# Sequence Changes in a Minibinder against an Lrp/AsnC Family Regulator

The target is an Lrp/AsnC family transcriptional regulator from Alphaproteobacteria, and the binder is a 76-residue minibinder.

Target sequence: MREKKSTEFAPLDEKDRRILRSLQEDGRMSHLALAEKVNLSATPCVRRVRRLEEEGFIRQYAAAVDPRAAGFNVCVIVMMKLSAKTRQAAEKFTAAIAKVKAVSECHSLSGRYDYLCKVYARDVAEFESLVMSDLSQLPGLMDMESFFILSSPVDARGVPV

Starting binder, the first parent sequence: SSARAIAHKLQIHLGGTLLDLYNNPGDPALIQAAYDYIEKLQEAIEEARDDPEVVESLRRSIAPARRLLREVEAQN

Predicted structure:
């Protein structure tokens, strides 16, 4: 039995979990194909999918673009540290970094760095330019350290429902 | 500071070189470029000796680069 934590969402049953797993693999799967895969008829399958969407288990459907195919040959993890740890400093920083389109992810961290960002660029020269023009200008930024991703053996697999 | 910016720029160039080397491990020009950047990082460490955070950051970049070079050169 899985350890349960109190949540605002209704518990998932096994059919719900199979639906979520299937849609994480192929978000364009037809309702008929999905129903067959999870052993439901079409009507109850559609009803479950709609409930999972309405209740927020499924947040969105979006294409997963291959960065290299789109010309983004560099992906860099950027660790950032702010000079002040106040709420005001964090709010200014997060508002500013939200406007940097090259930043695909930004996470506040516990530990020696305050933020982890994932940045895509077409090449190293563009990444350096982004650092100089956008990232180094972020309010309150004291330090940055960049880690080039060499390979991604596991990438965007989703959650294990 | 100027030392932090210089260090970060060197780390970017080394990182880019290692990415290229990872994808083309037999390329002698990339091997040489990686060694050249390691030397530049070592010079930057000496120049930044009064800033332990910069020194530590630069050292963290050099060790993985040397590991990749050892692996690549063992295959050649």
């Amino acid at each position: 039995m899985r350890e349960k934590k109190s949540t605002e969402f209704a518990p998932l049953d096994e059919k719900d979990r199979r639906i979520l797993r299937s849609l994480q693999e192929d978000g364009r799967m037809s309702h008929l194909a999905l129903a067959e895969k999870v052993n439901l008829s079409a009507t109850p399958c559609v009803r479950r999918v709609r409930r999972l969407e309405e209740e927020g288990f499924i947040r969105q459907y979006a294409a997963a673009v291959d960065p290299r195919a789109a010309g983004f040959n560099v992906c860099v993890i950027v660790m950032m540290k702010l000079s002040a740890k106040t709420r005001q400093a964090a709010e200014k920083f997060t508002a500013a970094i939200a406007k940097v389109k090259a930043v695909s992810e930004c996470h506040s961290l516990s530990g020696r760095y305050d933020y982890l960002c994932k940045v895509y660029a077409r090449d190293v020269a563009e990444f350096e330019s982004l650092v100089m023009s956008d990232l180094s200008q972020l309010p309150g930024l004291m330090d940055m350290e960049s880690f080039f991703i060499l390979s991604s053996p596991v990438d965007a697999r989703g959650v294990p429902v | 500071s100027s030392a932090r910016a210089i260090a970060h720029k060197l780390q970017i160039h080394l990182g880019g070189t290692l990415l290229d080397l990872y994808n083309n491990p037999g390329d002698p020009a990339l091997i040489q470029a990686a060694y050249d950047y390691i030397e530049k990082l070592q010079e930057a460490i000496e120049e930044a000796r009064d800033d332990p955070e910069v020194v530590e950051s630069l050292r963290r970049s050099i060790a993985p680069a040397r590991r990749l070079l050892r692996e690549v050169e063992a295959q050649n």

All structures and outcomes described here were computed, not measured by experiment.

## Round 1

The first round combined four changes in the binder's helix 1: Arg4Asn, Gly16Glu, Leu18Ile and Tyr22Phe. The variant scored far below the parent sequence, which was kept. In the parent, Arg4 formed a salt bridge with target Asp143, while Tyr22 lay against target Leu150 and Ser151 and hydrogen-bonded to Ser151. The new side chains could not be placed reliably. One likely factor is that phenylalanine lacks the hydroxyl group tyrosine can use for hydrogen bonding.

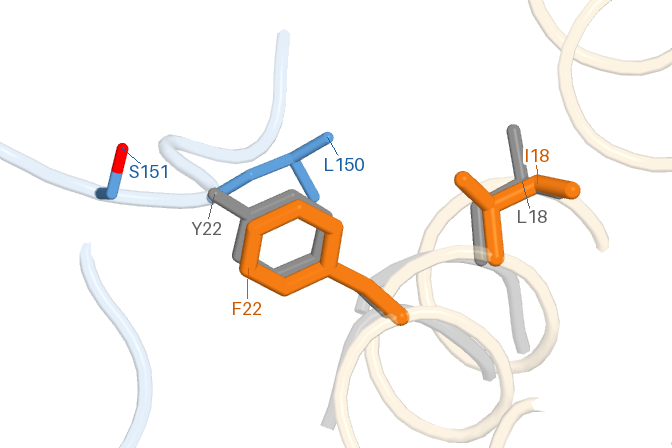
Tyr22Phe and Leu18Ile beside target Leu150 and Ser151, with the old side chains in gray, the new ones in orange and the target in blue. Only one of the repeated predictions is pictured each time, with dashes for its possible hydrogen bonds; only those that persist from model to model count as bonds in the text.

## Round 2

Gly15Pro, Gly16Leu and Tyr22Trp, all in helix 1, were made together on the same parent sequence. The calculation strongly disfavored the combination, and the parent stayed. Gly15 and Gly16 had only slight contact with the target, at Phe148 and Val124, so lost contacts there explain little. The model gave no dependable placement for the replacements. Proline tends to disrupt a helix, which may have disturbed the surface that presents Tyr22.

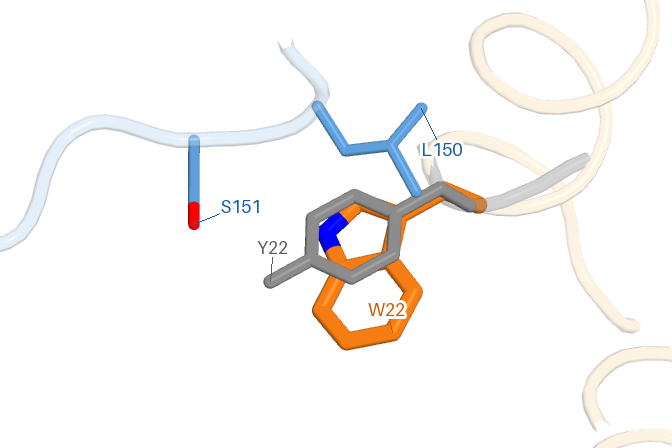
Tyr22Trp laid onto the earlier design's pose, near target Leu150 and Ser151.

## Round 3

This round joined Leu18Phe, Leu19Gln and Tyr22Arg in helix 1 to Glu56Asp in helix 3. It was predicted to be deleterious, though not drastically so, and the parent sequence was retained. Leu19 had rested on target Leu150, beside the contacts of Tyr22; Glu56 had no lasting contact with the target. The new positions were uncertain, but polar glutamine and charged arginine probably suited the greasy side chain of Leu150 less well.

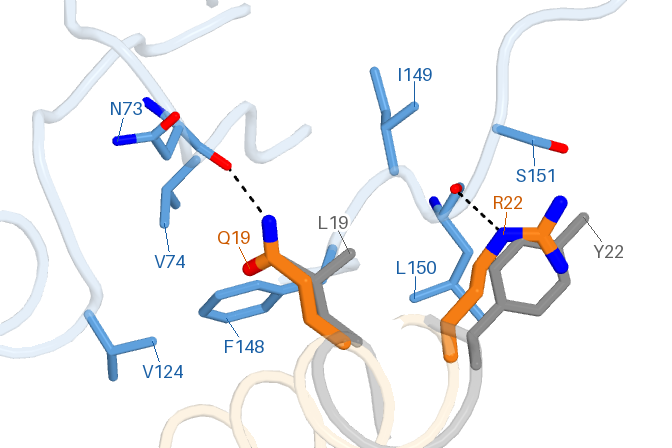
Leu19Gln and Tyr22Arg near target Asn73, Val74, Val124, Phe148, Ile149, Leu150 and Ser151.

## Round 4

Lys9Arg in helix 1 was combined with Ser61His and Pro64Gly in helix 3. Predicted affinity rose by a large margin, so all three changes were carried into a new parent sequence. Arg9 kept the salt bridge to target Glu128 that Lys9 had made. Ser61 had made no steady contact, whereas His61 hydrogen-bonded to target Glu145 and lay against Glu145 and Phe147. Residue 64 stayed clear of the target. Binder Gln11, itself unchanged, gained a hydrogen bond to the backbone of target Ser146. The larger, polar ring of His61 plausibly helped, but the round did not test it alone.

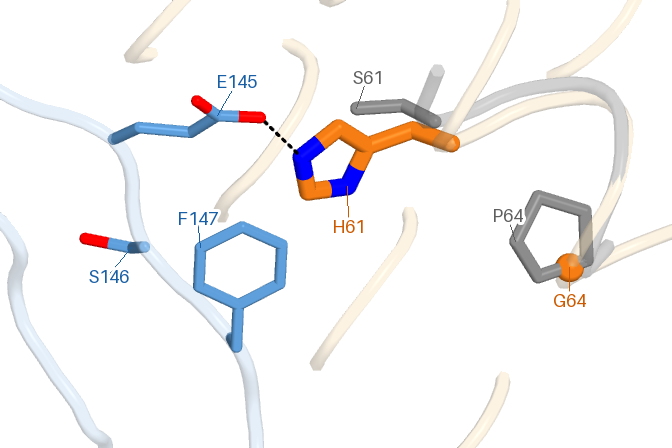
Ser61His and Pro64Gly near target Glu145, Ser146 and Phe147.

## Round 5

Four helix 1 changes were made on the new parent: His8Leu, Gly15Ile, Gly16Met and Leu18Phe. By the model, the result was much less likely to bind, and the parent sequence stood. His8 had touched target Val131, Met144, Glu145 and Ser146, with a hydrogen bond to Ser146. No replacement was placed with confidence. Leucine's side chain cannot hydrogen-bond, a probable cost at position 8, though three other changes came with it.

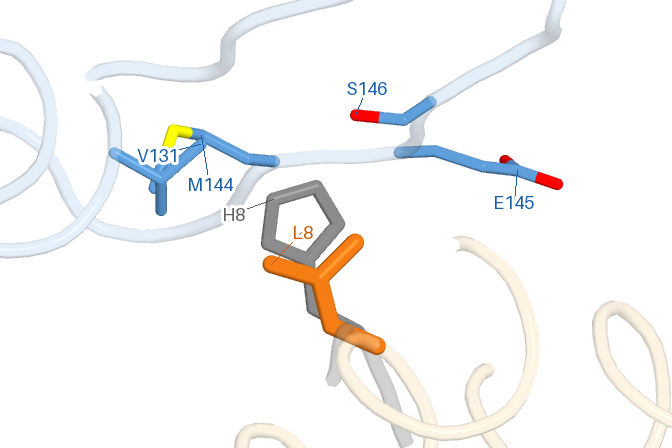
His8Leu laid onto the earlier design's pose, near target Val131, Met144, Glu145 and Ser146.

## Round 6

Ser2Arg, Arg9Lys and His61Ser were tested together. The trio scored far below the parent sequence and was dropped. Residue 2 had no steady target contact before or after. Lys9 still touched target Glu128, but the salt bridge was no longer seen, and Ser61 lost every contact His61 had made with Glu145 and Phe147. The Gln11 hydrogen bond to the Ser146 backbone also vanished. Serine is probably too small to replace histidine at position 61.

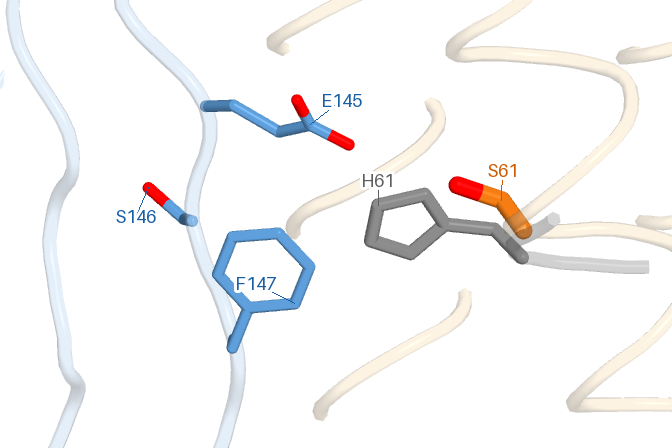
His61Ser near target Glu145, Ser146 and Phe147.

## Round 7

His8Ile, Ile12Leu and Leu19Met in helix 1 were joined by Glu56Asp in helix 3. The set was predicted to be strongly deleterious, leaving the parent unchanged. Ile8 kept only a slight touch on target Met132. Leu12 still lay against Phe127, Val131 and Phe148, and also met Glu128, while Met19 moved from Leu150 to Val74. Binder Glu53 lost its salt bridge with target Lys81. The clearest local cost was at position 8, where a purely hydrophobic side chain could not keep histidine's hydrogen bond.

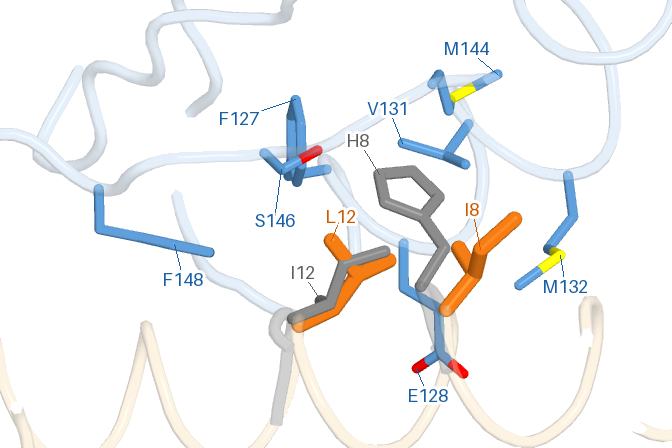
His8Ile and Ile12Leu among target Phe127, Glu128, Val131, Met132, Met144, Ser146 and Phe148.

## Round 8

Leu18Phe was combined with three helix 3 changes: Glu53Thr, Glu56Met and Ser57His. Predicted affinity fell sharply, and the parent sequence was kept. Phe18 touched target Leu150 as lightly as Leu18 had. His57 exchanged serine's hydrogen bond to Glu145 for hydrogen bonds to Arg112 and Tyr113, so that position did not simply lose contacts. Thr53, however, has no charge to pair with target Lys81, and the loss of that salt bridge may have contributed.

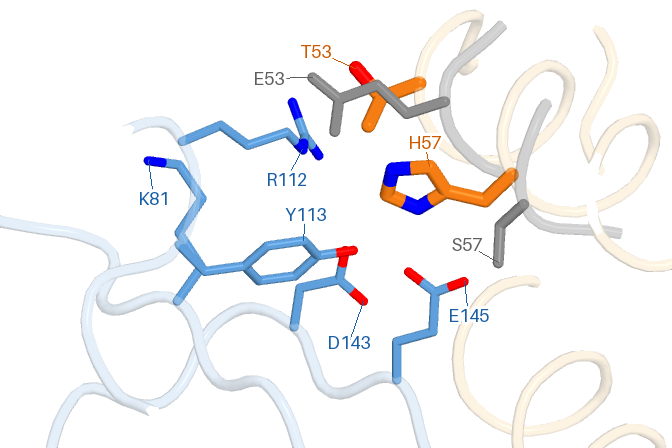
Ser57His and Glu53Thr near target Lys81, Arg112, Tyr113, Asp143 and Glu145.

## Round 9

Ile12Gln and Asn23Glu in helix 1 were made with Pro28Glu in helix 2. This combination was heavily disfavored by the calculation, so nothing was carried forward. In the parent, Ile12 sat against target Phe127, Val131 and Phe148, Asn23 grazed Arg68, and Pro28 had no steady contact. The new side chains had no reliable placement. Polar glutamine was probably a poor match for the hydrophobic group around position 12.

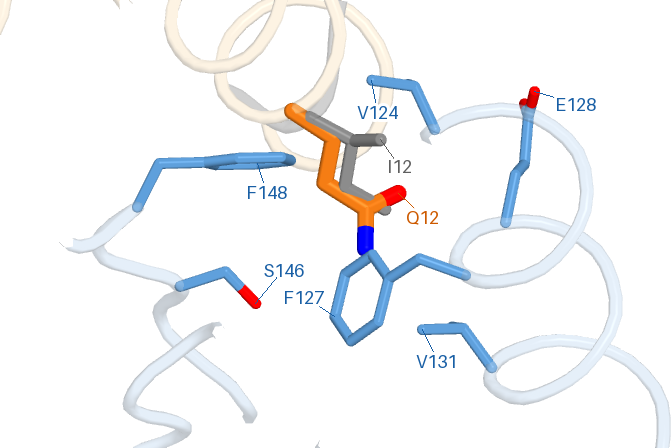
Ile12Gln laid onto the earlier design's pose, near target Val124, Phe127, Glu128, Val131, Ser146 and Phe148.

## Round 10

Gln11Asp, Ile12Val and Leu19Ala in helix 1 were combined with Ser57Val in helix 3. The variant scored far lower than the parent sequence, which remained in place. The parent used Gln11 to hydrogen-bond to the Ser146 backbone, Ile12 to fill space beside Phe127, Val131 and Phe148, and Leu19 to cover Leu150, all on the target. Replacement contacts could not be read with confidence. Valine and alanine are smaller than the residues they replaced, so reduced hydrophobic contact is a reasonable inference.

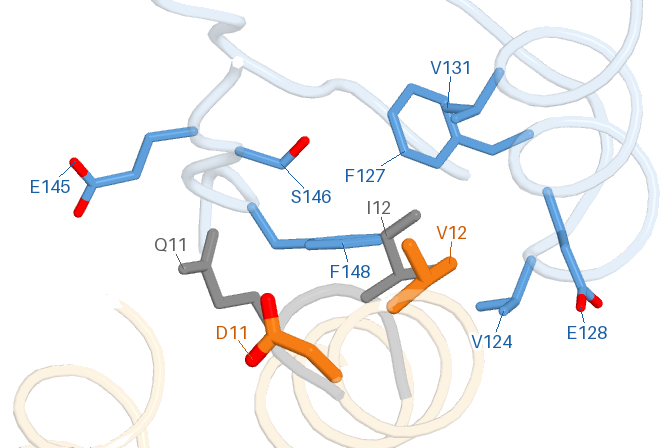
Ile12Val and Gln11Asp near target Val124, Phe127, Glu128, Val131, Glu145, Ser146 and Phe148.

## Round 11

Arg9Tyr, Gln11Glu and Gly15Gln all fell in helix 1. Together they were much less likely to bind, by the model, and the parent stayed. Gln15 gained contact with target Phe148 and hydrogen bonds to the backbones of Ser146 and Phe148. Against that, Glu11 lost the Ser146 backbone bond, and Tyr9 touched Glu128 without a salt bridge. Tyrosine lacks arginine's positive charge, which may help explain why the new bonds at position 15 were not enough.

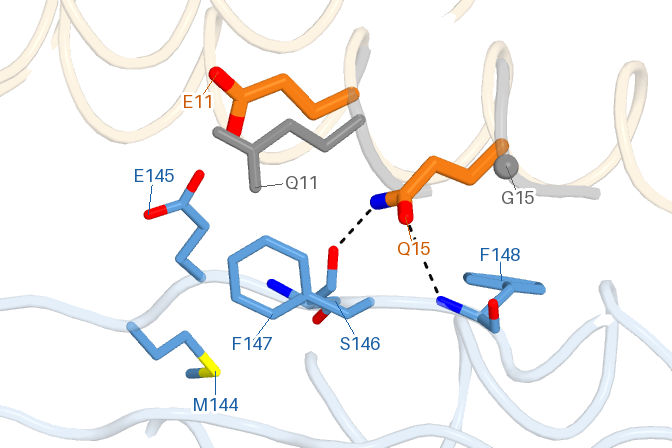
Gly15Gln and Gln11Glu near target Met144, Glu145, Ser146, Phe147 and Phe148.

## Round 12

Ile12Leu and Gly16Glu in helix 1 were paired with Glu56Leu in helix 3. A large fall in predicted affinity followed, and the parent sequence was kept. Leu12 held on to target Phe127 and Phe148 but lost Val131. Glu16 reached Val124, yet it also placed a negative charge near target Glu128, whose salt bridge with binder Arg9 disappeared. Repulsion between like charges offers a plausible partial explanation.

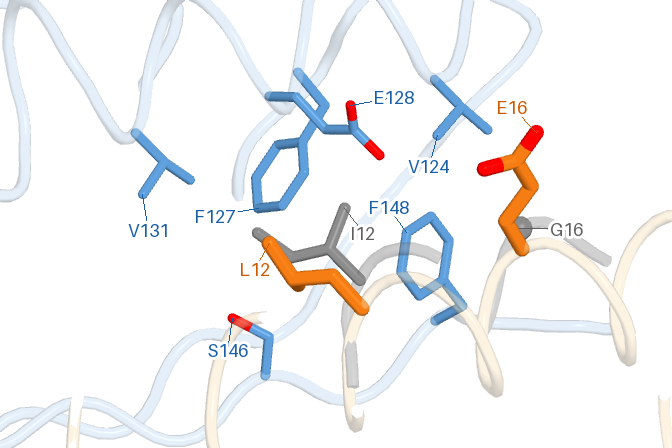
Ile12Leu and Gly16Glu near target Val124, Phe127, Glu128, Val131, Ser146 and Phe148.

## Round 13

Pro28Gln, Tyr37Trp and Ile38Val in helix 2 were joined by Ser57Ala in helix 3. The set was predicted to be beneficial, and all four changes entered a new parent sequence. The helix 2 residues had no steady target contact before or after. Ala57 only grazed target Glu145, giving up serine's hydrogen bond. These contacts do not explain the gain; effects on the binder's own packing are possible, but the round did not separate them.

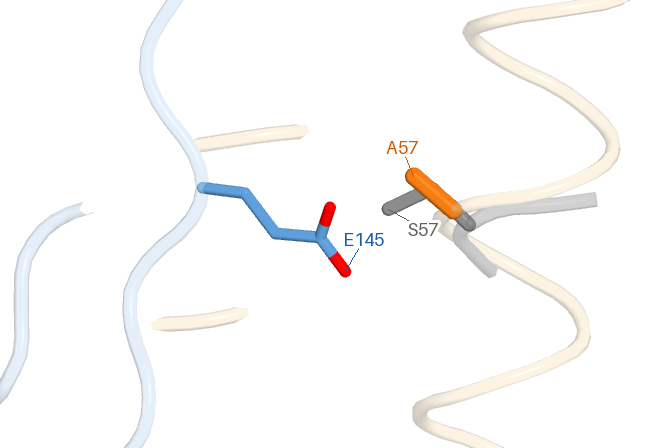
Ser57Ala near target Glu145.

## Round 14

Leu19Tyr and Tyr22Lys in helix 1 were combined with Glu56Leu and Arg60Phe in helix 3. The calculation disfavored this set by a wide margin, and the updated parent was retained. Tyr19 gained hydrogen bonds to target Arg68 and the Asn73 backbone, but Lys22 barely reached Leu150. The parent's salt bridges from Glu56 to Arg112 and from Arg60 to Glu145 were both lost. Neither leucine nor phenylalanine carries a charge, so neither could restore them.

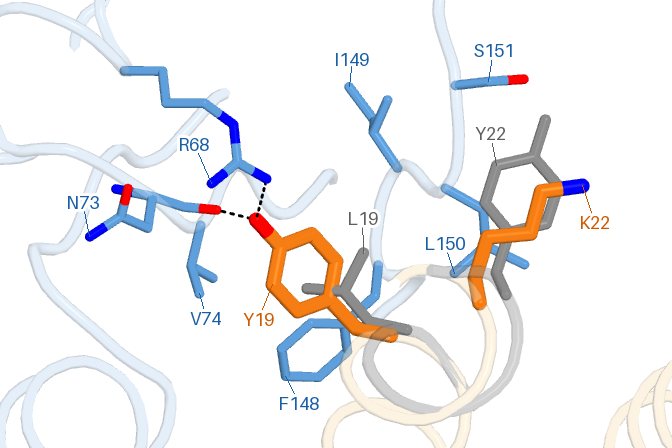
Leu19Tyr and Tyr22Lys near target Arg68, Asn73, Val74, Phe148, Ile149, Leu150 and Ser151.

## Round 15

His8Leu, Arg9Met and Glu56Gln were made together. The variant scored below the parent sequence, by a clear but not extreme margin, and was set aside. Leu8 kept its contact with target Val131 and Met144 but lost the Ser146 hydrogen bond. Met9 still touched Glu128, while Gln56 had no steady contact. Uncharged methionine and glutamine could not maintain the salt bridges to Glu128 and Arg112, a likely part of the cost.

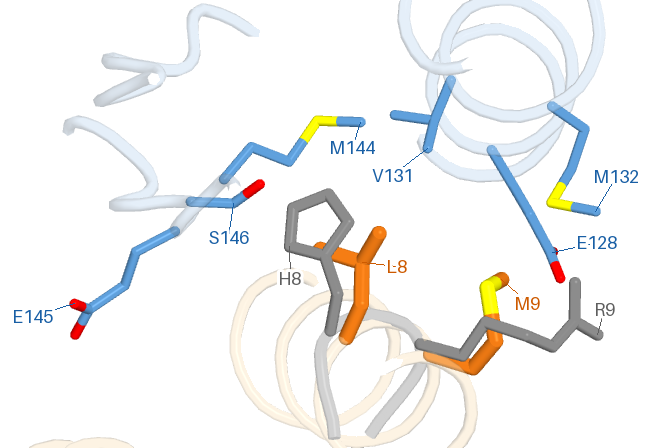
His8Leu and Arg9Met near target Glu128, Val131, Met132, Met144, Glu145 and Ser146.

## Round 16

His8Arg, Leu19Val and Glu56Trp formed the next combination. It was predicted to be severely deleterious, so the parent sequence did not change. Arg8 rested only on target Met144, without histidine's hydrogen bond to Ser146. Val19 touched both Phe148 and Leu150, so contact there was not lost. Trp56 had no steady target contact; having no charge, it could not replace glutamate's salt bridge with Arg112.

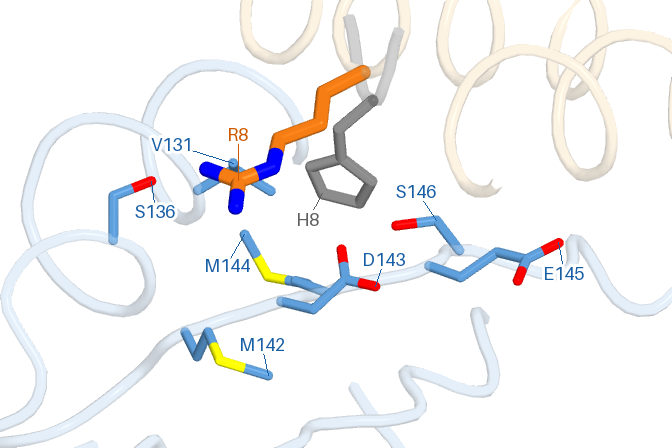
His8Arg near target Val131, Ser136, Met142, Asp143, Met144, Glu145 and Ser146.

## Round 17

Ala3Ile, Tyr35Arg, His61Ser and Gly64Pro were spread over the binder's three helices. Predicted affinity dropped steeply, and the parent was kept. Residues 3, 35 and 64 made no steady target contact in either version. Ser61 again lost the contacts with target Glu145 and Phe147, and Gln11 lost its bond to the Ser146 backbone. Serine's small size probably mattered, although the other three changes may have acted through the binder's fold.

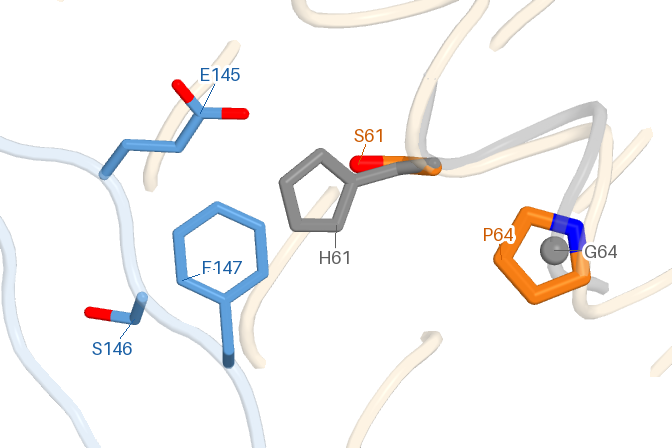
His61Ser and Gly64Pro near target Glu145, Ser146 and Phe147.

## Round 18

Arg4Gln and Ile12Tyr in helix 1 were tested with Glu53Lys in helix 3. By the model, this variant was far less likely to bind than the parent sequence, which stayed. Arg4 had paired with target Asp143 and Glu53 with target Lys81. The new side chains were not placed reliably. Still, glutamine has no charge to offer Asp143, and lysine at position 53 would be expected to repel Lys81.

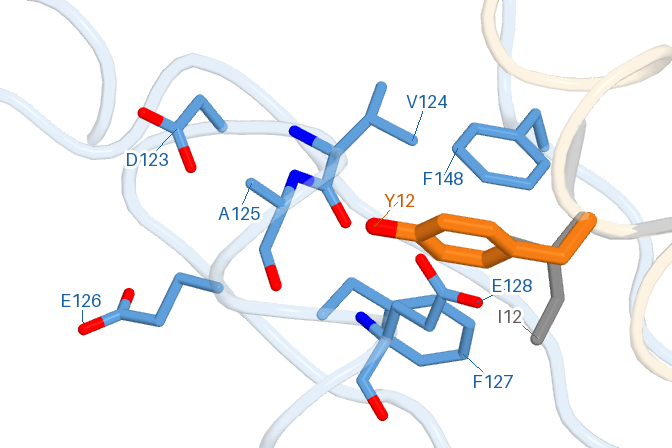
Ile12Tyr laid onto the earlier design's pose, near target Asp123, Val124, Ala125, Glu126, Phe127, Glu128 and Phe148.

## Round 19

Gln11Met and Gly15Val in helix 1 were combined with Glu53Met and Ala57Asp in helix 3. The combination scored far below the parent sequence and was rejected. Gln11 had touched target Glu145 and bonded to the Ser146 backbone, Glu53 had paired with Lys81, and Ala57 had grazed Glu145. Placement of the new residues was uncertain, but Asp57 would probably add an unfavorable negative charge near Glu145.

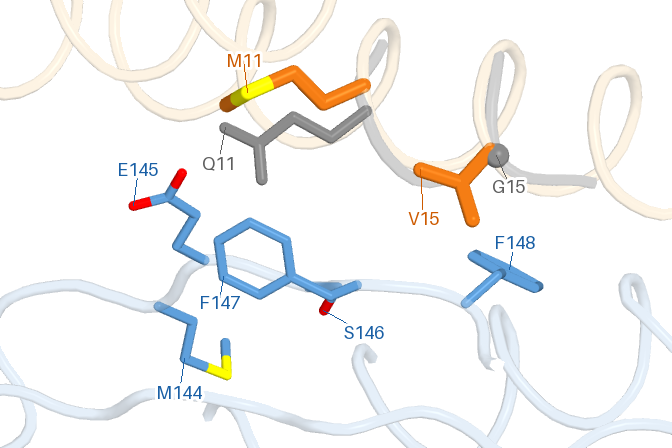
Gln11Met and Gly15Val laid onto the earlier design's pose, near target Met144, Glu145, Ser146, Phe147 and Phe148.

## The final design

The best design overall was the parent sequence set in round 13. It carries Lys9Arg, Pro28Gln, Tyr37Trp, Ile38Val, Ser57Ala, Ser61His and Pro64Gly, and it scored far above the starting binder.

Final binder sequence: SSARAIAHRLQIHLGGTLLDLYNNPGDQALIQAAYDWVEKLQEAIEEARDDPEVVEALRRHIAGARRLLREVEAQN

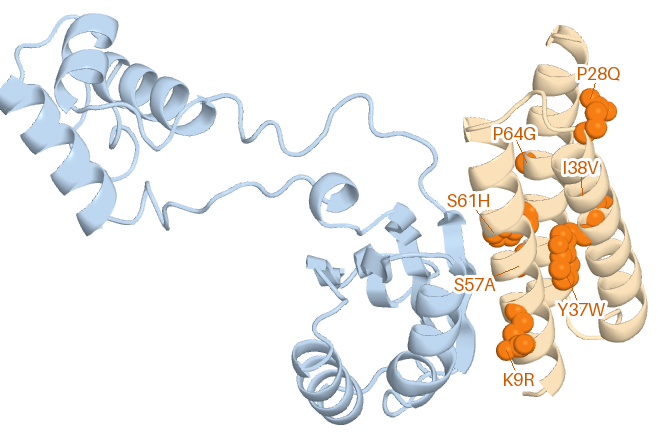
The whole final complex, with the target in pale blue, the binder in pale orange and the side chains that differ from the start as orange spheres.

## What this target wants from a binder

Every round mixed several changes, so these lessons are what the predictions favor, not proven effects of single residues.

Helix 1 carries much of the modelled interface. Position 12 favors isoleucine against target Phe127, Val131 and Phe148; leucine, valine, glutamine and tyrosine all appeared in losing sets. Positions 19 and 22 favor leucine and tyrosine near Leu150 and Ser151, and no substitute there was part of a gain. Position 8 favors histidine, which combines contact with Met144 and a hydrogen bond to Ser146. Position 11 favors glutamine, which reaches the Ser146 backbone.

Charge should complement the target: positive at binder positions 4, 9 and 60, facing Asp143, Glu128 and Glu145, and negative at 53 and 56, facing Lys81 and Arg112. At position 61, histidine is favored over serine beside Glu145 and Phe147.

The predictions advise against bulky or charged replacements at Gly15 and Gly16, added negative charge near Glu128 or Glu145, and uncharged residues where salt bridges form. New contacts alone are no guarantee, as Gln15, His57 and Tyr19 showed. Nor must a helpful set touch the target, since the helix 2 changes belonged to a favored combination for reasons the contacts leave open.